# A nanobody against a flavodoxin-like domain

The surface covered by the nanobody comprised a helix, the loop following it and a short stretch of strand, together offering a mixture of charged and aromatic side chains. It belonged to the flavodoxin-like domain-containing protein of a Bacillota bacterium.

Target sequence: MRALILYSSTGKLDELVKGLESGLRSVGYDVQLMEAAAALSTPAVSAGRYDLICVGSPAEGLFGGSIAADVNAAIKHFSRLQGRPCAAFVKARLIGSSRSLRTLMEAMESQGAWVQDFAAVGTPADAYRLGRRLQSVQQL

Starting nanobody: QVQLVESGGGLVQPRGSLRLSCAASGFKSDDYMMSWYRQAPGKEREMVSTISLFSGRTNYSDSVKGRFTISRDNAKNTVYLHMNSLKPEDTAVYYCNAKTRGRNPWGQGTQVTVSS

Structure prediction before any mutation:
Amino acid sequence: MRALILYSSTGKLDELVKGLESGLRSVGYDVQLMEAAAALSTPAVSAGRYDLICVGSPAEGLFGGSIAADVNAAIKHFSRLQGRPCAAFVKARLIGSSRSLRTLMEAMESQGAWVQDFAAVGTPADAYRLGRRLQSVQQL
Amino acid sequence: QVQLVESGGGLVQPRGSLRLSCAASGFKSDDYMMSWYRQAPGKEREMVSTISLFSGRTNYSDSVKGRFTISRDNAKNTVYLHMNSLKPEDTAVYYCNAKTRGRNPWGQGTQVTVSS
Repeated sequence: MRALILYSSTGKLDELVKGLESGLRSVGYDVQLMEAAAALSTPAVSAGRYDLICVGSPAEGLFGGSIAADVNAAIKHFSRLQGRPCAAFVKARLIGSSRSLRTLMEAMESQGAWVQDFAAVGTPADAYRLGRRLQSVQQL
Repeated sequence: QVQLVESGGGLVQPRGSLRLSCAASGFKSDDYMMSWYRQAPGKEREMVSTISLFSGRTNYSDSVKGRFTISRDNAKNTVYLHMNSLKPEDTAVYYCNAKTRGRNPWGQGTQVTVSS
């Protein structure tokens, strides 16, 4: 089973992404990491080679409710997101995490992604728990 | 606080139908997603279907698409899984799960057995 973690190149998500990667590996995923900037600089990227795509953003906006522009653009850049199992996460903050999480999920769903789980994650342990509860996609 | 209670499981013949219910209490207006999972003996728990509480969008695994329908009754704060054209491969314990702001509670599970 192969998972992608696609995440904003902004917002200092590295520690959270490492926690998520560890959680996913603990339940049997082979994990690839991709920053949004790398995805945007690649002419053709396809979701079709992944069984799960986790998408991460900081919560942006004065009171939250926005996501990072680079990850928003990266979501639209990927092909074959229709029906693809996905999860959404935002870096937790005091105010606005829930609004930004909703915005992220709506951006993914507008491309046809199947968002199966989501979390606002404040620590690598939170991200690890999200990764552990994301089960392998079952065929048939 | 937030509690989920499944019901509606049972023994059914192939090609039969069942309706599972997940009654929820203690939800706030910001609750985001309800899901059905299943776990067959010796297998990992797998997601079957989701419904977004704020958009109403529904999704299904390929194994149940076209046979199962997830729906919501806001007045009763209940989510249903309508299962038609049941197969022996659908035999499992079915769990509902809520994805909320703070907690992601699970129900106790309800057994569905499809016997030939």

All structures and outcomes were computed predictions, and real binding may differ. Residues are numbered sequentially along each chain, without an antibody numbering scheme. Every swap was made in the binder, and each variant was built from and compared with the incumbent, the best design up to that point.

## Contacts along the helix, loop and strand

F54D+K99I replaced Phe54 in CDR2, which lay against target Arg102 and Met105, and Lys99 in CDR3, which rested on target Asp117 and Phe118. The model estimated that the pair greatly diminished binding. No reliable pose emerged. Losing either a ring against the helix or a positive charge near the strand's aspartate could have been responsible.

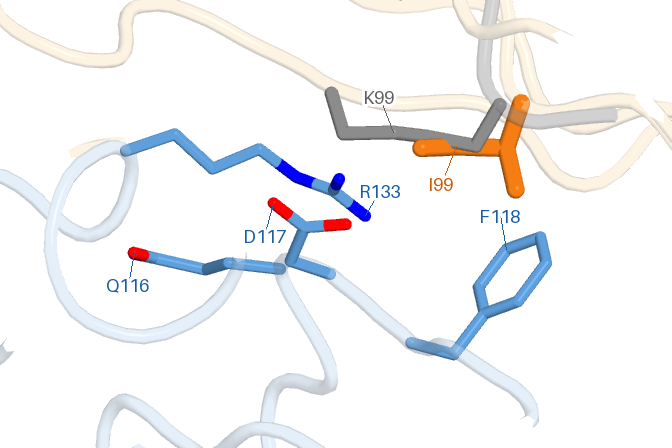
K99I laid onto the earlier pose near target Asp117 and Phe118, with the old side chain gray, the new one orange and target residues blue. In every panel, a dashed line is a polar contact in that particular model; the text goes by what most predictions agree on, which may be fewer bonds.

Y32N+S55D altered Tyr32 in CDR1, which hydrogen-bonded to target Ser98 and touched Phe118, and Ser55 in CDR2, which grazed target Glu109. The predicted verdict was much worse binding. The binder could not be placed with confidence, although repulsion between the new aspartate and that glutamate was a plausible cause.

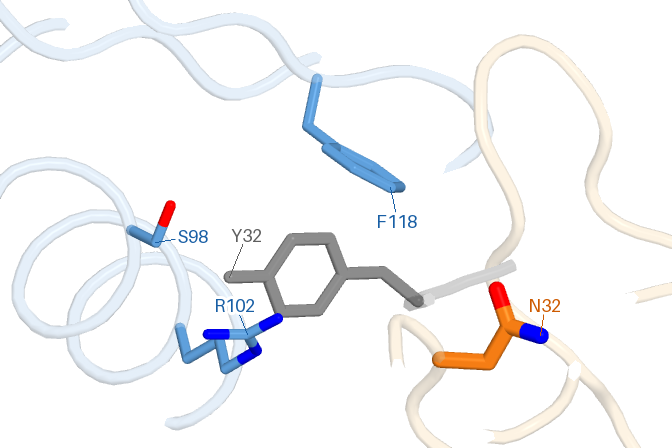
Y32N beside target Ser98, Arg102 and Phe118.

F54R+K99T returned to the binder's ring on the target helix and its lysine on the strand. With these swaps applied, binding was expected to be sharply reduced. The pose was uncertain. Arginine may have been repelled by target Arg102, while threonine lacked the reach and charge of lysine.

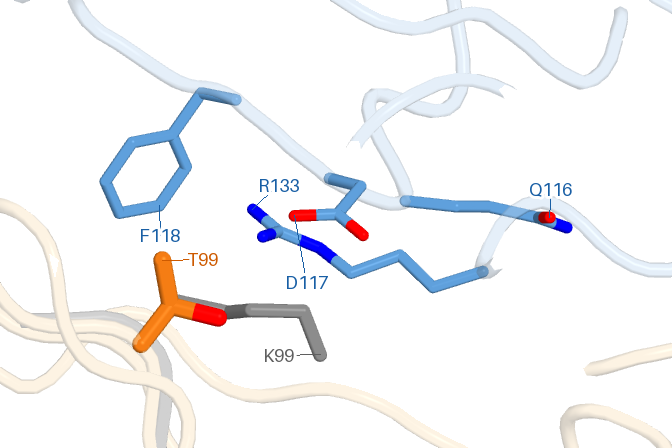
K99T laid onto the earlier pose near target Asp117 and Phe118.

Y32L+T50I changed the tyrosine contacting target Ser98 and Phe118, together with CDR2 Thr50, which lay against target Trp114 and hydrogen-bonded to it. This variant had lower predicted affinity than the incumbent. Its contacts could not be assigned, but neither new side chain could form a hydrogen bond, which may have mattered.

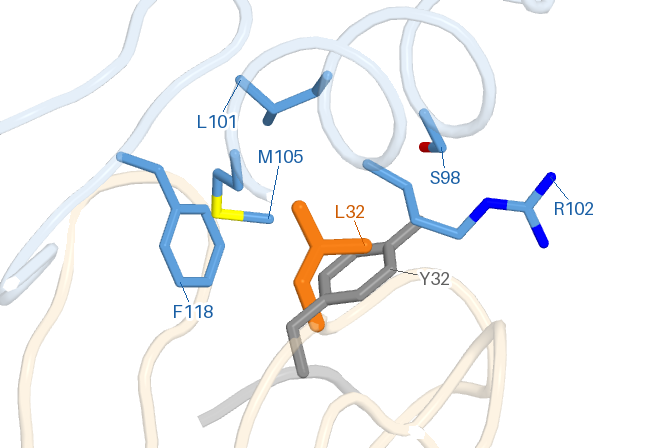
Y32L near target Ser98, Arg102, Met105 and Phe118.

S55N+N59I exchanged the serine at the edge of target Glu109 and CDR2 Asn59, which leaned on target Trp114. Under these swaps, computed affinity fell steeply. No dependable complex was obtained, and a branched, nonpolar residue may have fitted poorly where the binder's amide had been.

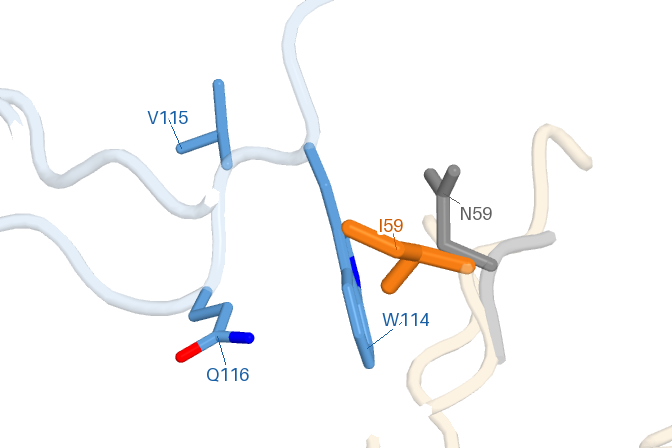
N59I laid onto the earlier pose near target Trp114, Val115 and Gln116.

M33L+T50Y+R57N replaced CDR1 Met33, which touched target Gln116 and Phe118, the threonine on target Trp114, and CDR2 Arg57, which formed a salt bridge with target Glu109. The model estimated that binding diminished. The geometry remained unresolved, leaving removal of the positive charge and crowding by the larger tyrosine as possible explanations.

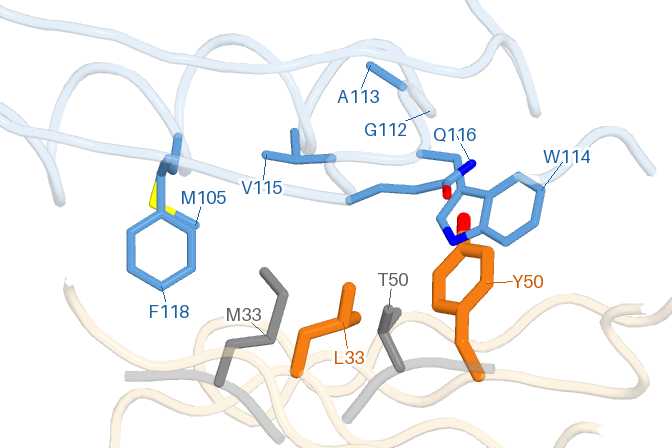
M33L+T50Y near target Trp114, Gln116 and Phe118.

## CDR3 and the interface rim

K99Q+R101S removed two CDR3 charges: the lysine over target Asp117 and Phe118, and Arg101, which hydrogen-bonded to target Ser98. The computed verdict was that binding worsened. Without a trustworthy pose, a weaker attraction to the target's aspartate could only be conjectured.

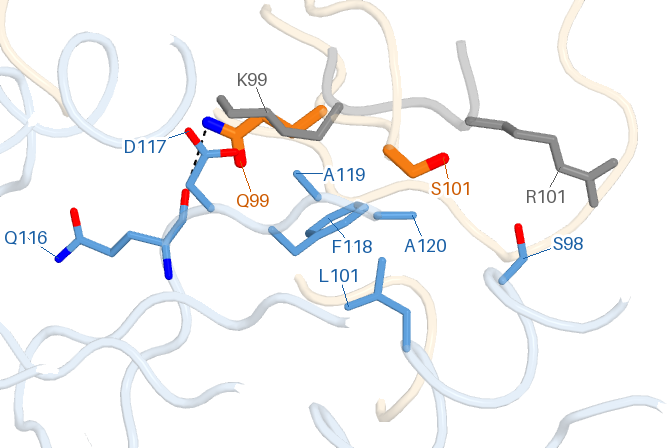
K99Q+R101S near target Ser98, Asp117 and Phe118.

M33L+S55L+R101L put leucine in place of the methionine on target Gln116 and Phe118, the serine beside target Glu109 and the arginine bonded to target Ser98. With all three applied, predicted binding was enhanced, and the variant became the incumbent. Binder Leu33 kept the methionine's partners, Leu55 settled against target Glu106 and Glu109, and binder Leu101 met target Ser98 and Phe118. Broader packing, perhaps on the carbon portions of the glutamates and on the aromatic ring, seemed to outweigh the lost hydrogen bond, though no single swap could be credited.

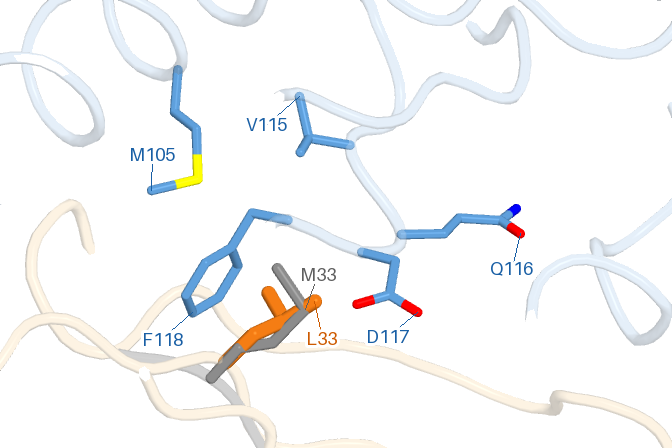
M33L near target Met105, Gln116 and Phe118.

D31I+G56D changed CDR1 Asp31, which only brushed target Ser98, Arg102 and Phe118, and CDR2 Gly56, which had no persistent partner. Under this pair, modelled affinity rose, and both swaps were carried forward. Neither new residue engaged the target steadily, but binder Ser52 gained a hydrogen bond to target Glu109. The loops may have adjusted, since contacts at the swapped sites did not explain the gain.

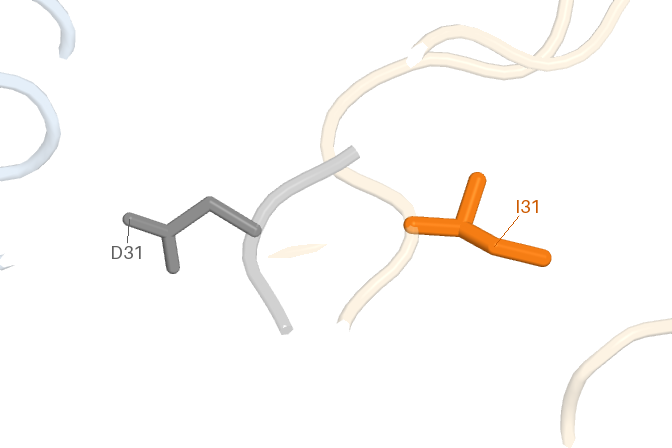
D31I with the old binder laid onto the new pose and no target residue close enough to draw.

## CDR2 around target Glu109 and Trp114

F54D+N59I replaced the binder's phenylalanine, now resting on target Arg102, and its asparagine on target Trp114. The model estimated a large loss of binding. It found no convincing placement. Both swaps had appeared in earlier unfavorable pairs, so loss of the ring, the amide or both could have contributed.

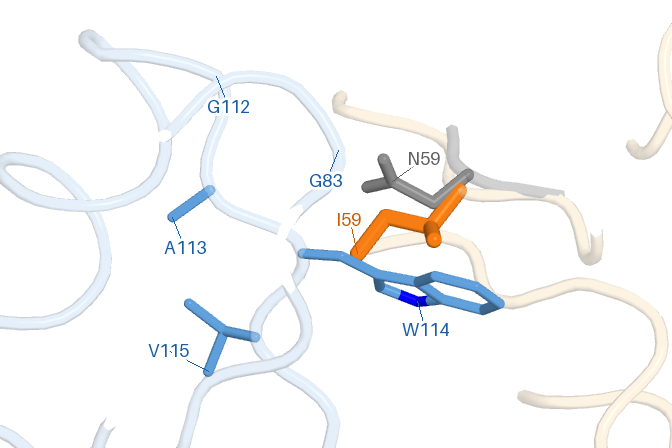
N59I laid onto the earlier pose near target Gly112, Ala113 and Trp114.

S52A+N59L removed the CDR2 hydroxyl bonded to target Glu109 and the amide beside target Trp114. With these swaps in place, binding was predicted to be greatly reduced. The new contacts were indeterminate, but another setback with a nonpolar residue at binder position 59 suggested a preference for asparagine there.

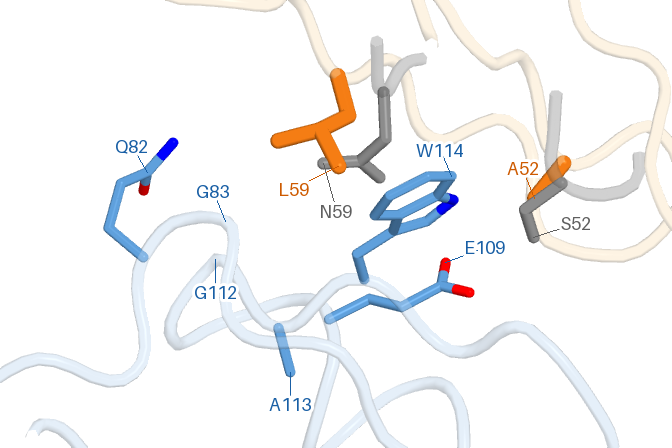
S52A+N59L near target Glu109 and Trp114.

L55Y+N59F introduced rings at binder Leu55, then touching target Glu106, and Asn59, against target Trp114. The variant's computed affinity was far below the incumbent's. Tyr55 reached target Glu106, Glu109 and Ser110, and Phe59 stayed on the tryptophan. Binder Phe54 gained packing and a backbone hydrogen bond with target Glu109, and binder Arg57 met target Gly112. However, binder Thr50 lost its whole hold on target Trp114, and framework Met47 left target Gln116. The added contacts apparently could not compensate for this disruption along the target loop.

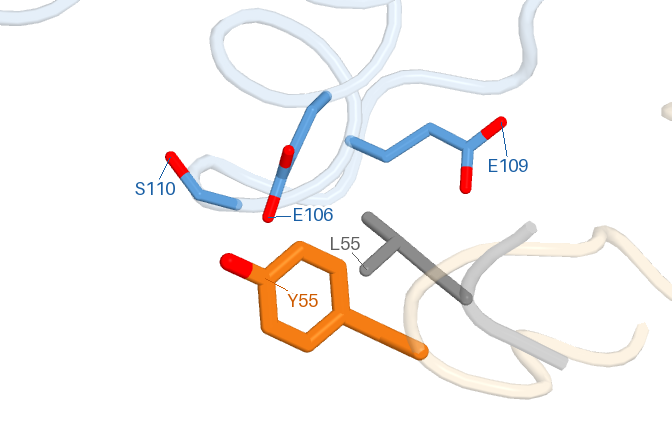
L55Y beside target Glu106, Glu109 and Ser110.

## CDR1 around target Phe118

D30Q+Y32K+T100I altered binder Tyr32, by then lying against target Arg102, Met105 and Phe118, along with CDR1 Asp30 and CDR3 Thr100, which skimmed target Arg102 and Phe118 respectively. Under these swaps, predicted affinity went down. Gln30 had no stable contact, Lys32 retained only target Phe118, and Ile100 remained marginal. A positive charge close to target Arg102 may have been unfavorable.

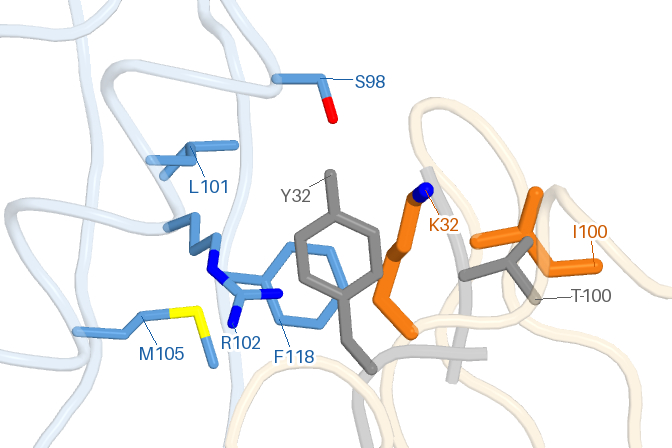
Y32K+T100I near target Arg102, Met105 and Phe118.

D30E+Y32A lengthened the aspartate near target Arg102 and removed the ring spanning target Arg102, Met105 and Phe118. The model estimated that binding was essentially unchanged, and the incumbent was retained. Glu30 still grazed the arginine, while Ala32 touched only target Phe118. The tyrosine therefore appeared dispensable in this background, suggesting that earlier losses involving it reflected the particular replacements or their companion swaps.

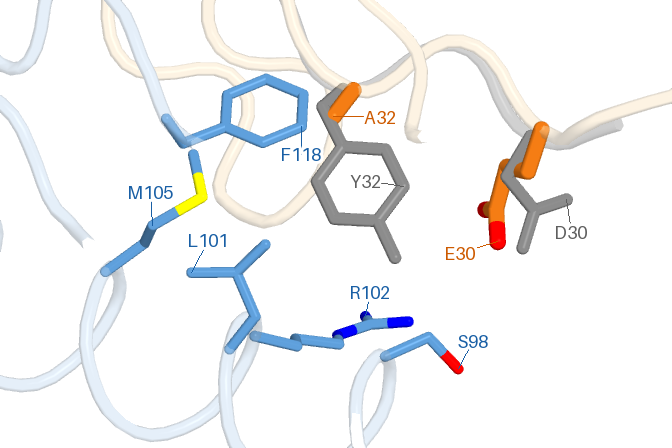
D30E+Y32A near target Arg102, Met105 and Phe118.

## The surface around target Met105 and Val115

L33F+F54H enlarged the binder's leucine on target Gln116 and Phe118 and exchanged its ring on target Arg102 for a more polar one. The modelled verdict was far worse binding. Phe33 nevertheless added target Met105 and Val115 to its contacts, and His54 stayed on the arginine. These contacts did not explain the loss, although crowding or the cost of burying histidine was conceivable.

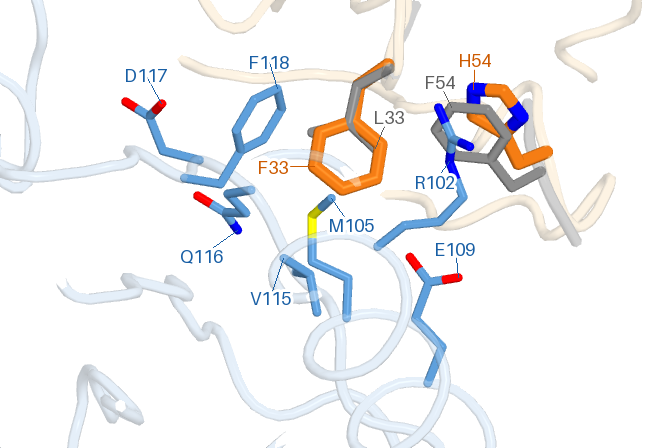
L33F+F54H near target Arg102, Met105, Val115 and Phe118.

S52M+L53M replaced the serine hydrogen-bonded to target Glu109 and its CDR2 neighbor Leu53, which had no lasting target contact. With both applied, predicted binding was greatly enhanced, and this variant became the incumbent. Met52 lay against target Met105 and Val115, whereas Met53 remained unengaged. Elsewhere, binder Tyr32 gained a hydrogen bond to target Arg102, binder Arg57 regained its salt bridge with target Glu109, and framework Arg45 met target Leu140. Covering a hydrophobic patch probably repaid the loss of the serine's bond, although an indirect contribution from Met53 could not be excluded.

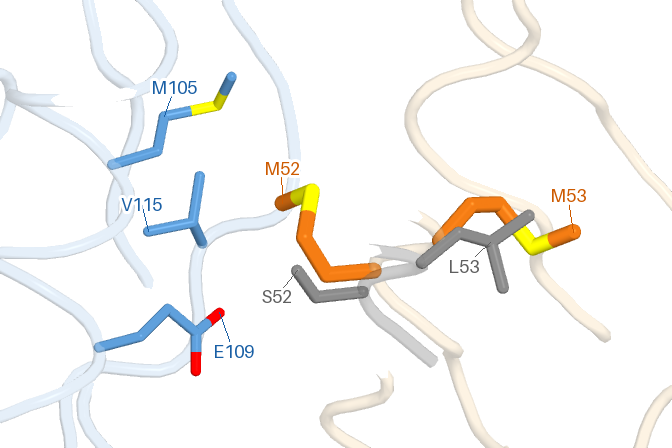
S52M+L53M near target Met105, Glu109 and Val115.

M52L+F54L+R57Q changed the methionine on that patch, the phenylalanine on target Arg102 and Met105, and the arginine paired with target Glu109. Relative to the incumbent, the variant had much lower expected affinity. No secure pose was found. Shorter hydrophobic side chains and removal of the positive charge may together have loosened the hold on the helix.

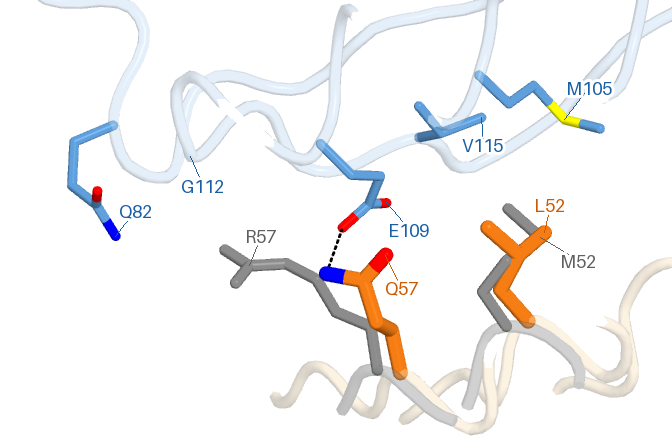
M52L+R57Q near target Met105, Glu109 and Val115.

## The interface as a whole

The best design carried D31I+M33L+S52M+L53M+S55L+G56D+R101L. It was predicted to bind far better than the starting nanobody, through a confidently modelled interface.

Final sequence: QVQLVESGGGLVQPRGSLRLSCAASGFKSDIYLMSWYRQAPGKEREMVSTIMMFLDRTNYSDSVKGRFTISRDNAKNTVYLHMNSLKPEDTAVYYCNAKTLGRNPWGQGTQVTVSS

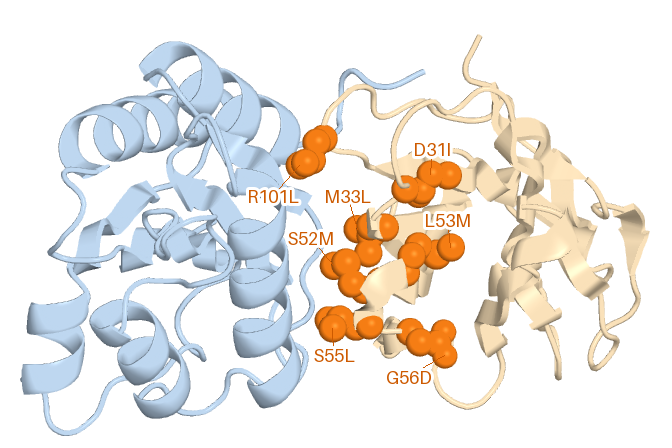
The final complex, with the target pale blue, the binder pale orange and side chains that differ from the start shown as orange spheres.

The predictions favored aliphatic packing added around preserved polar contacts. In the binder, this meant a flexible methionine at position 52 against target Met105 and Val115, with leucines at 33, 55 and 101 facing target Gln116, the helix glutamates and Phe118 respectively. They also favored keeping binder Phe54 on target Arg102 and Met105, the basic Arg57 and Lys99 beside target Glu109 and Asp117, and the small, polar Thr50 and Asn59 against target Trp114. In the final model, that asparagine also hydrogen-bonded to target Glu109.

Because swaps were always combined, these preferences remained inferences. Binder position 32 tolerated alanine, but the predictions argued against replacing Phe54, making position 59 hydrophobic, removing the charges at 57 and 99, or introducing bulky rings at 33, 50 and 55, even where a ring touched more of the target.